# Mutations in a nanobody against a Flavobacterium four helix bundle protein

Target, a four helix bundle protein from Flavobacterium: MKITLKINADSISAVNKLTHQIVYNSSPDKEVKLVQSICFDLAKKFQKAHQNSIENNNLFNSSKKQTINLKYHEAYALEKMIMLLIQSVNDDLARNSLNKIKDFINQKIA

Starting nanobody, numbered sequentially along the chain: QVQLVESGGGSVQAGGSLRLSCAASGSDLSGAVMGWYRQAPGKQRELVAAISGYGITQYADFVKGRFTISRDNAKNTVYLQMNSLKPEDTAVYYCKALENGPLDSDYDYEYWGQGTQVTVSS

This is the structural model for those sequences.
């Protein structure tokens, strides 16, 4: 099962920050540990997408959407990561983007 | 429908300042990339400055610290403060916005204003 996201540089940056944050969190919860283990690979995917967005020569070009393909377990982990960390996101635009991604994934994998 | 309306252009002497405004209507563009291009007669339209929804700014090399882009999301407006103007800055200045489409779509929406003339005399 493949879930496809078409997201801009700002959304990629918001996800990339969370994937780096989740991999350093300590938790005794088995579900959180499962999410963290998947997020190590997910972080590489979003780090690459983030790097692509900052290597462009024009903000208008770099803000066009990129395609991010997720396997089922990656989409599950991304949704759970957003749910776990959304309260730590202070920027309203970032929070809105992350909630849209969470809701989109939930609809696709439910 | 989204509309972009520029204002604040005009004529100034070299070394002077102008402040351009671009007011957007028809959609909340607070998450959009917004910015300014310019076109002198017989030349291609070129990027001057841009600002992302998160406030990341970019300037063309010829700006060299003379211009500052900013946005006021409550007014759905982007500004270009132009200082130390030179005759080579004479051009029509166009506002641009890029609004992203849905998460399952490849489409993004580009919008352009009608332009405002900036003329800098020696």
């Amino acid at each position: 099962m493949k879930i496809t996201l078409k997201i801009n540089a700002d959304s990629i940056s918001a996800v990339n920050k969370l994937t780096h944050q989740i991999v350093y969190n300590s938790s005794p919860d088995k579900e959180v540990k499962l999410v963290q283990s998947i997020c190590f690979d997910l972080a590489k995917k979003f780090q690459k997408a983030h790097q692509n967005s900052i290597e462009n020569n024009n903000l208008f070009n770099s803000s066009k959407k990129q395609t991010i393909n997720l396997k089922y377990h990656e989409a599950y982990a991304l949704e759970k990561m957003i749910m776990l960390l959304i309260q730590s996101v202070n920027d309203d635009l970032a929070r809105n983007s992350l909630n849209k991604i969470k809701d989109f994934i939930n609809q696709k994998i439910a | 429908q989204v509309q972009l309306v520029e204002s604040g252009g005009g004529s100034v002497q070299a070394g002077g300042s102008l402040r351009l405004s671009c007011a957007a209507s028809g959609s909340d563009l607070s998450g959009a990339v917004m910015g300014w291009y310019r076109q002198a007669p017989g030349k291609q339209r070129e990027l001057v400055a841009a600002i992302s929804g998160y406030g990341i700014t970019q300037y063309a090399d010829f700006v060299k610290g003379r211009f500052t882009i900013s946005r006021d999301n409550a007014k759905n407006t982007v500004y270009l403060q132009m200082n130390s103007l030179k005759p080579e800055d004479t051009a029509v200045y166009y506002c641009k916005a890029l609004e992203n489409g849905p998460l399952d779509s490849d489409y993004d929406y580009e919008y352009w204003g009608q332009g405002t003339q900036v003329t800098v005399s020696s």

All structures and effects on binding reported here were computed rather than measured.

## Ala97 to Val and Asn100 to Gln

In the nanobody's CDR3, Ala97 grazed target Phe60, while Asn100 touched target Lys65 and hydrogen-bonded to target Asn8 and the Ser63 backbone. The Val97 and Gln100 mutant was judged neutral for predicted binding and was not kept. Gln100 still touched Asn8 but made neither bond; new hydrogen bonds elsewhere, to target Asn8 and Asp10, may have compensated.

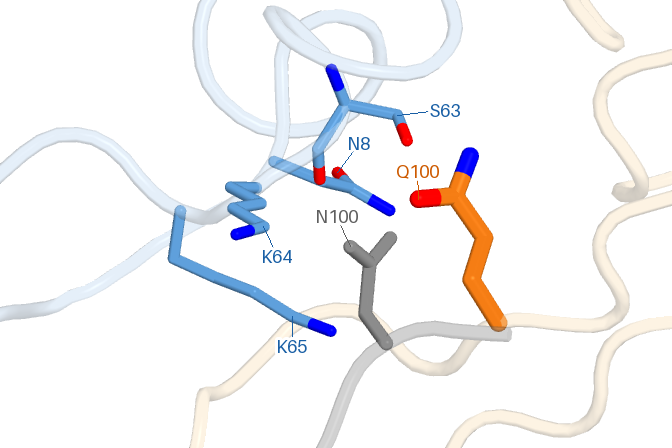
Asn100 to Gln, with the old side chain gray, the new one orange, and target Asn8, Ser63 and Lys65 blue. In every panel, a dashed line is a polar contact in that particular model; some don't hold up in repeat predictions, and the text doesn't count them.

## Val33 to Asn and Ala97 to Ser

Val33 in CDR1 rested against target Leu59, Phe60 and Ser63, and Ala97 grazed Phe60. The Asn33 and Ser97 form was predicted to perform worse than the parent sequence. Asn33 hydrogen-bonded to the Leu59 backbone but lost Phe60 and Ser63, and Ser97 made no steady contact. Polar side chains probably suited this hydrophobic patch poorly.

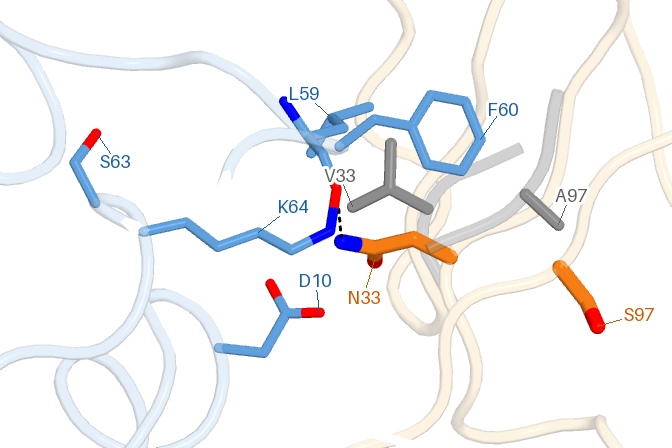
Val33 to Asn and Ala97 to Ser near target Leu59, Phe60 and Ser63.

## Leu103 to Phe and Asp104 to Phe

In CDR3, Leu103 paired its backbone with that of target Lys6 and touched target Ile101 and Phe104, while Asp104 also met that phenylalanine. According to the model, placing Phe at both positions decreased binding. No reliable pose emerged, so contacts could not explain the loss.

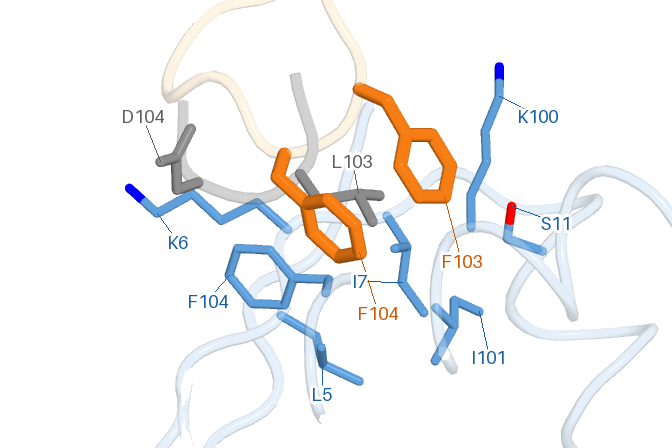
Leu103 to Phe and Asp104 to Phe near target Lys6, Ile101 and Phe104.

## Tyr54 to Arg

Tyr54 in CDR2 lay against target Asp10, Leu93 and Ala94 and hydrogen-bonded to the Asp10 backbone. Arginine counted as neutral for predicted binding, and the parent sequence stood. Arg54 kept the Leu93 contact and formed a salt bridge with target Asp91, perhaps an even exchange for the lost interactions.

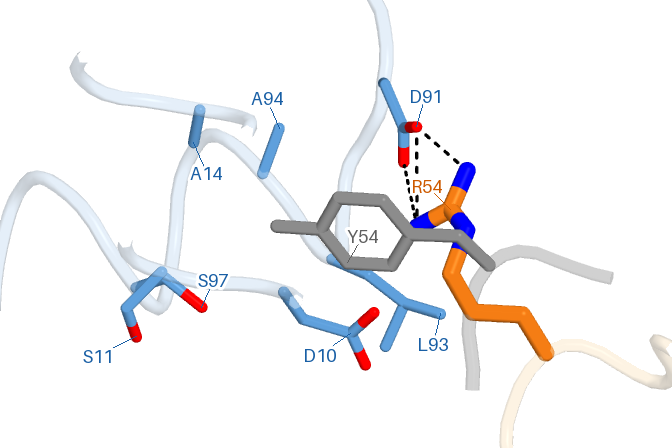
Tyr54 to Arg near target Asp10, Asp91 and Leu93.

## Gly53 to Tyr and Asp104 to Tyr

Gly53 in CDR2 lightly touched target Asp10 and Leu93, and Asp104 rested on target Phe104. The double tyrosine form was predicted to perform far worse than the parent sequence. Its placement was uncertain, and neither mutation could be singled out as the cause.

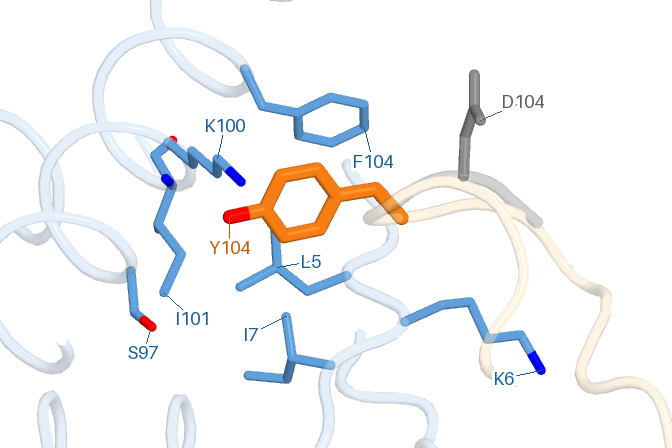
Asp104 to Tyr near target Lys6, Lys100, Ile101 and Phe104.

## Ile56 to Phe and Ser105 to Trp

Ile56 in CDR2 scarcely reached target Leu59, and the backbone of Ser105 in CDR3 hydrogen-bonded to target Lys65. In the model, introducing Phe56 and Trp105 decreased binding. The larger rings may have been hard to accommodate, but there was no dependable pose to confirm this.

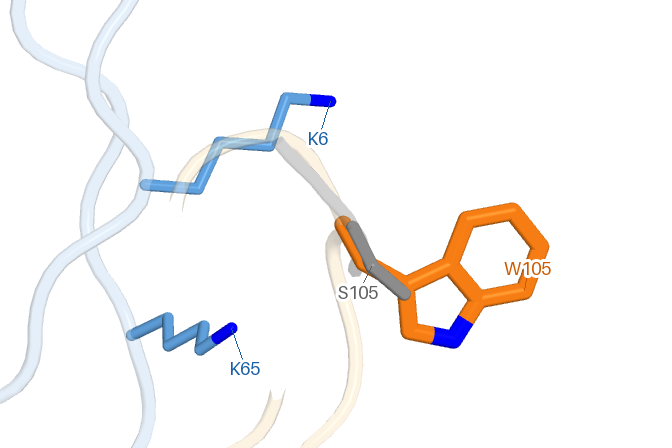
Ser105 to Trp near target Lys6 and Lys65.

## Ser52 to His and Asp104 to Pro

Ser52 in CDR2 grazed target Asp10 and Leu59, and Asp104 touched only target Phe104. The His52 and Pro104 mutant was a winner for predicted binding and became the parent sequence.

His52 made only marginal contacts. Pro104 took over from Leu103 the backbone pairing with target Lys6, a strand residue, and nestled against target Lys100, Ile101 and Phe104 on a helix. Nearby, the nanobody's Pro102 and Leu103 gained backbone hydrogen bonds to target Lys100 and Lys65, respectively, although Tyr54 lost contact with Asp10. Proline restricts the backbone and offers a nonpolar ring, so it may have shaped the loop to fit both strand and helix. This mutant alone could not separate the two mutations.

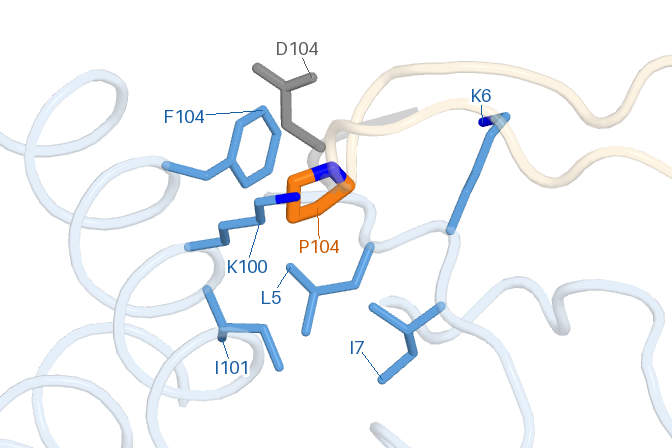
Asp104 to Pro near target Lys6, Lys100, Ile101 and Phe104, with the old nanobody laid onto the new pose.

## Ser105 to Ile

Ser105 now lay against target Phe104. The isoleucine form was predicted to perform worse than the new parent sequence. Ile105 touched the same ring, so the contacts did not explain the decline.

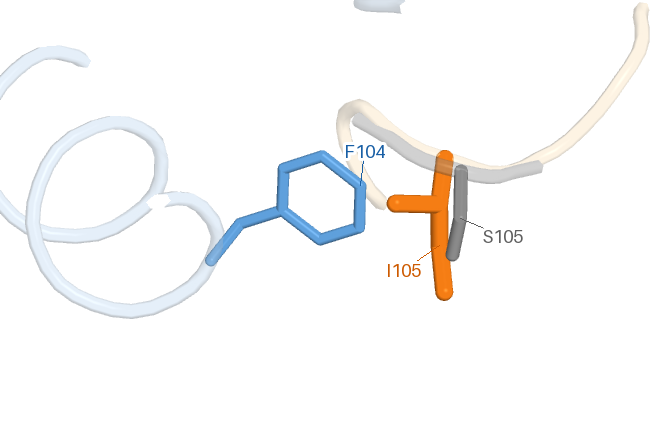
Ser105 to Ile beside target Phe104.

## Met34 to Val and Asp108 to Trp

Met34 in CDR1 brushed target Phe60, while Asp108 in CDR3 lay against target Lys65 and hydrogen-bonded to its backbone. According to the model, Val34 with Trp108 greatly decreased binding. No trustworthy pose was obtained. Loss of the aspartate's hydrogen bond was one possible cause, and altered packing within the nanobody another.

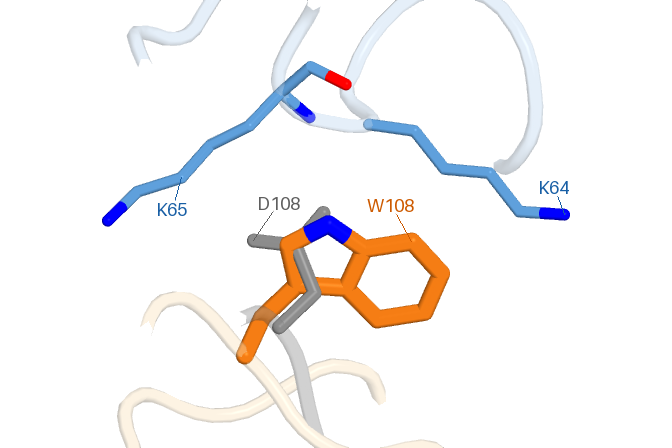
Asp108 to Trp near target Lys64 and Lys65, with the mutant laid onto the parent's pose.

## Ala50 to Asn and Asp108 to Gln

Ala50 in CDR2 sat against target Leu59 and Phe60, and Asp108 held the backbone of target Lys65. The Asn50 and Gln108 mutant lost heavily in predicted binding and could not be placed reliably. A larger, polar group at the hydrophobic patch and the removal of a negative charge beside a lysine could each have contributed.

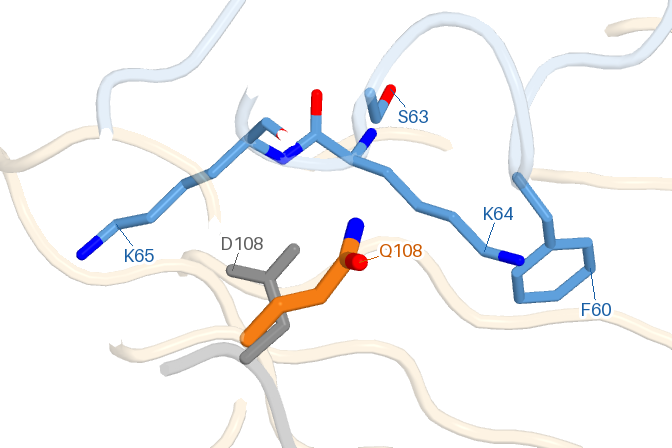
Asp108 to Gln near target Lys64 and Lys65, with the mutant laid onto the parent's pose.

## Val33 to Ala and Pro104 to Leu

Val33 touched target Leu59 and Phe60, and Pro104 engaged target Lys6, Lys100, Ile101 and Phe104. The Ala33 and Leu104 form was predicted to perform far worse than the parent sequence. Its pose was unresolved, but trimming valine and freeing the loop backbone may have weakened two contact areas at once.

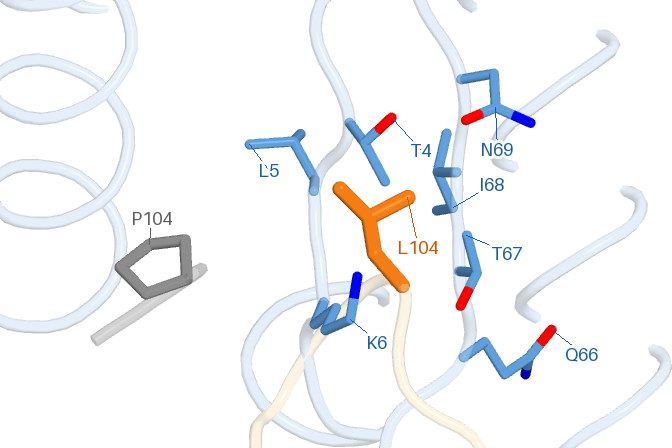
Pro104 to Leu near target Thr4, Leu5 and Lys6, with the mutant laid onto the parent's pose.

## Val33 to Ile and Leu98 to Ala

Val33 met target Leu59 and Phe60, while Leu98 in CDR3 covered target Phe60, Ser63 and Lys64. In the model, Ile33 with Ala98 sharply decreased binding and left no credible pose. Both side chains remained nonpolar, which suggested that size also mattered around Phe60.

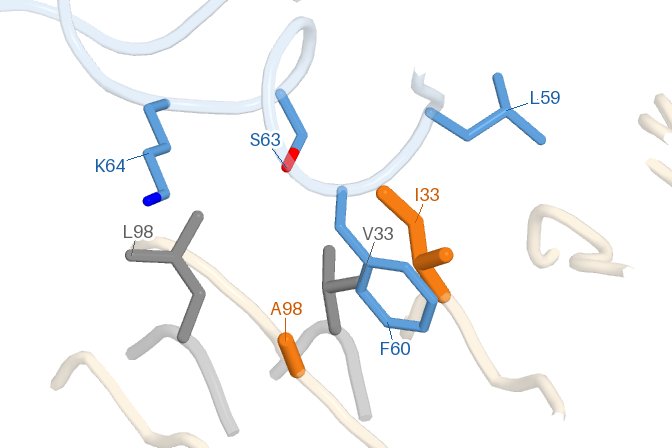
Val33 to Ile and Leu98 to Ala near target Leu59, Phe60, Ser63 and Lys64.

## Tyr107 to Val

Tyr107 in CDR3 leaned on target Lys6. Valine came out a winner for predicted binding and was carried forward. Val107 kept the same contact, so the aromatic ring appeared dispensable, although the contacts did not account for the gain.

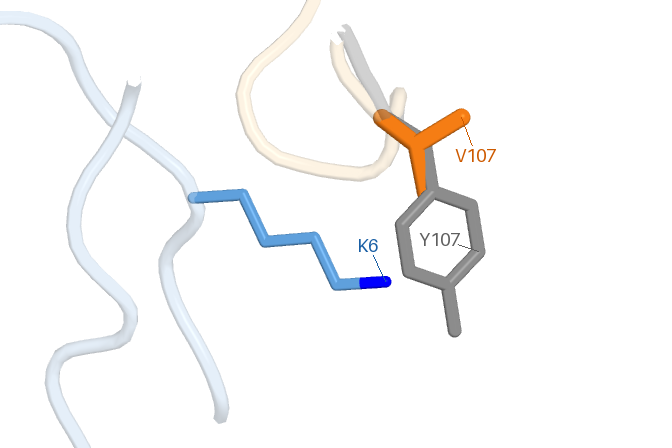
Tyr107 to Val beside target Lys6.

## Leu103 to Met

Leu103 hydrogen-bonded through its backbone to target Lys65. The methionine form was predicted to perform far worse than the parent sequence and had no reliable pose. Methionine could in principle make the same bond, so the branched leucine side chain may have been supporting the loop's shape.

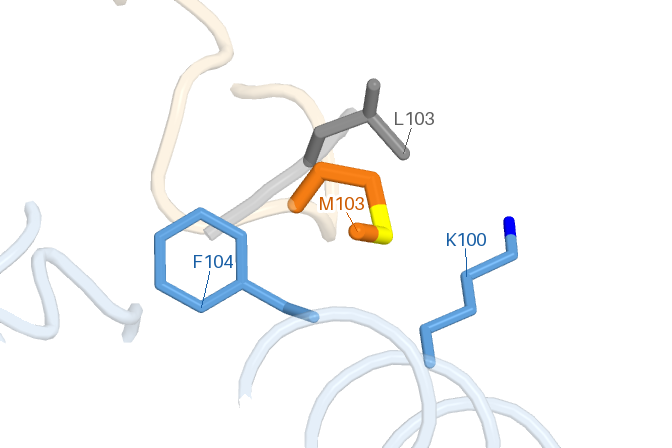
Leu103 to Met near target Lys100 and Phe104.

## Pro104 to Asp

Pro104 paired with the backbone of target Lys6 and touched target Lys100, Ile101 and Phe104. According to the model, restoring the original aspartate decreased binding.

Asp104 retained only the phenylalanine contact and added a salt bridge with target Lys108. The Lys6 pairing returned to Leu103, and the nanobody's Tyr37 and Asn100 lost hydrogen bonds to target Asn58 and Asn8, respectively. This reversion isolated a benefit of proline, probably in setting how the loop aligned with the target.

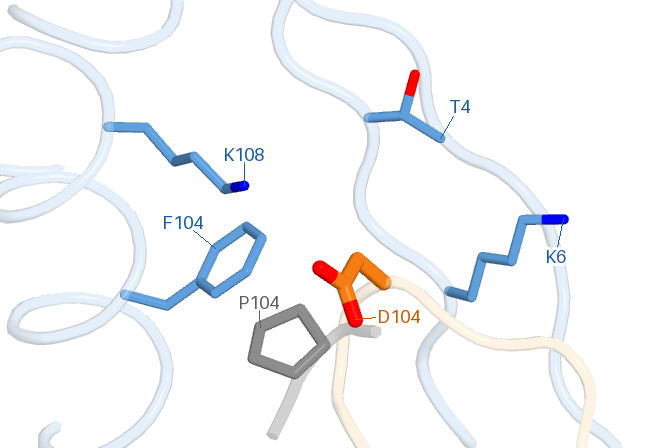
Pro104 to Asp near target Lys6, Phe104 and Lys108, with the old nanobody laid onto the new pose.

## Tyr54 to Arg and Val107 to Glu

Tyr54 now touched only target Leu93, and Val107 lay against target Lys6. The Arg54 and Glu107 mutant was a winner for predicted binding and became the parent sequence.

Arg54 formed a salt bridge with target Asp10, and Glu107 formed one with Lys6 while preserving the packing there. Complementary charges were the likely reason for the gain. Arg54 alone had been neutral in the starting sequence, but it had paired with target Asp91 there, so the credit could not be assigned to Glu107 alone.

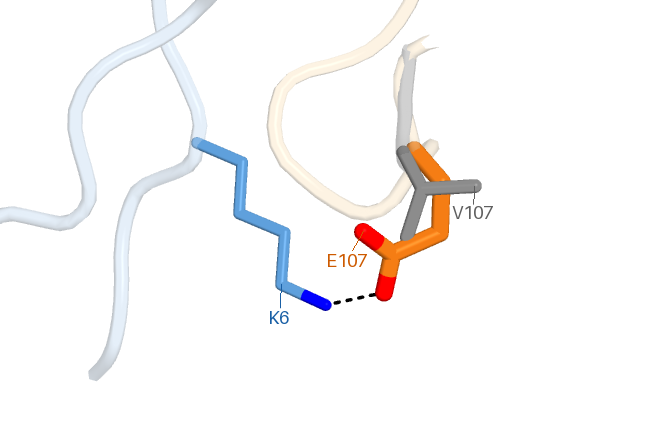
Val107 to Glu beside target Lys6.

## Gly35 to Arg and Pro104 to Ile

Gly35 in CDR1 grazed target Phe60, and Pro104 engaged target Lys6, Ile7, Lys100, Ile101 and Phe104. The Arg35 and Ile104 form was predicted to perform far worse than the parent sequence.

The pose shifted. Arg35 hydrogen-bonded to the backbone of target Leu59, Ile104 only brushed target Lys6 and Phe104, and the nanobody's Val33 and Tyr37 lost Phe60. Crowding by arginine and the loss of proline's restraint may both have contributed, outweighing new polar contacts in CDR2.

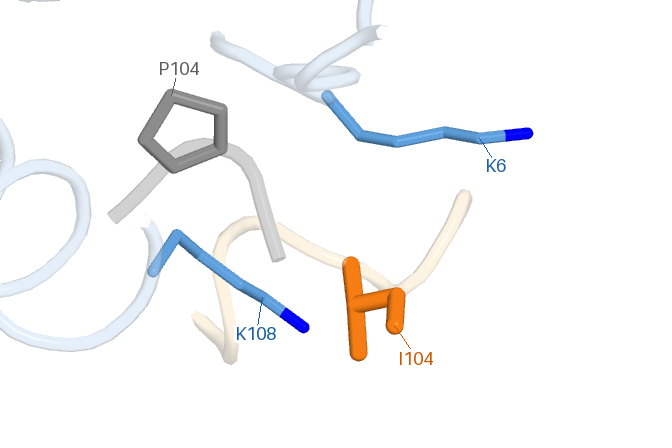
Pro104 to Ile near target Lys6 and Lys108, with the old nanobody laid onto the new pose.

## Leu98 to Tyr and Gly101 to Glu

In CDR3, Leu98 covered target Phe60, Ser63 and Lys64, and the Gly101 backbone hydrogen-bonded to target Lys65. In the model, Tyr98 with Glu101 greatly decreased binding.

Both positions kept their contacts, and Tyr98 added a hydrogen bond to the Lys65 backbone. Further along the loop, however, Pro102 lost its bond to target Lys100, and Glu107 lost both packing and salt bridge with target Lys6. Added bulk or the loss of glycine's flexibility may have distorted CDR3.

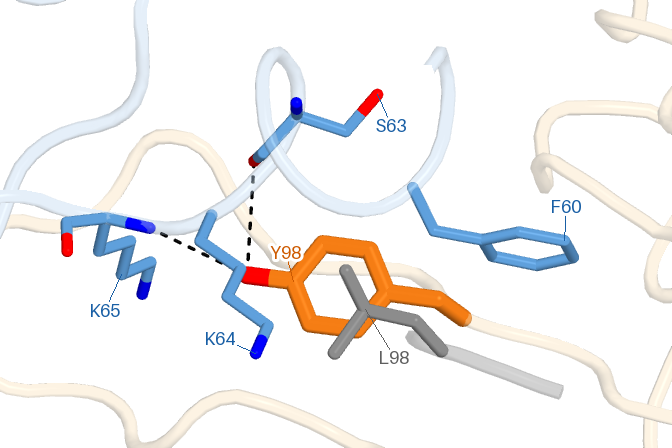
Leu98 to Tyr near target Phe60, Ser63, Lys64 and Lys65.

## Combined mutations: Ser52 to His, Tyr54 to Arg, Asp104 to Pro and Tyr107 to Glu

The best design carried these four mutations. It had a confidently modelled interface and was predicted to bind far better than the starting nanobody.

Final sequence: QVQLVESGGGSVQAGGSLRLSCAASGSDLSGAVMGWYRQAPGKQRELVAAIHGRGITQYADFVKGRFTISRDNAKNTVYLQMNSLKPEDTAVYYCKALENGPLPSDEDYEYWGQGTQVTVSS

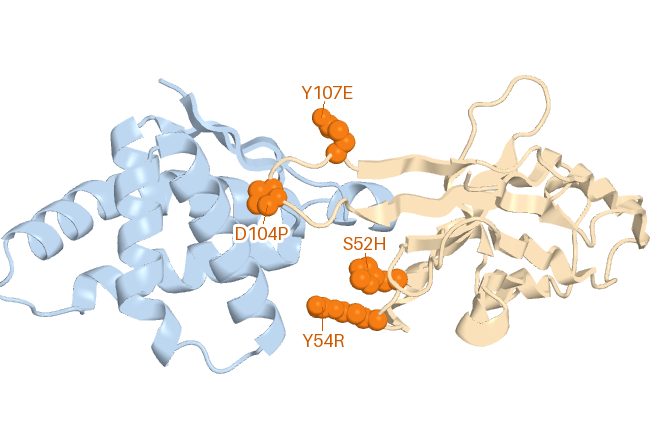
The final complex, with the target pale blue, the nanobody pale orange and the side chains that differ from the start as orange spheres.

Around target Leu59 and Phe60, the predictions favored keeping the nanobody's closely fitted nonpolar side chains at Val33, Ala50 and Leu98. Its Tyr37, Leu47, Gln58 and Lys96 completed that surface but were never varied. In CDR3, they favored leucine at 103 and proline at 104, which met both the target's Lys6 strand and its Lys100 to Phe104 helix.

The favored design also matched the target's charges, placing Arg54 at target Asp10, Glu107 at target Lys6, and Asp108 and Glu110 by target Lys64 and Lys65, although their separate contributions were not established.

The predictions argued against replacing the nanobody's Leu103 or Pro104 and against isoleucine at 105. On the less direct evidence of double mutants, they also disfavored polar or resized side chains around target Phe60, new aromatic bulk in CDR3, and removal of the nanobody's Asp108.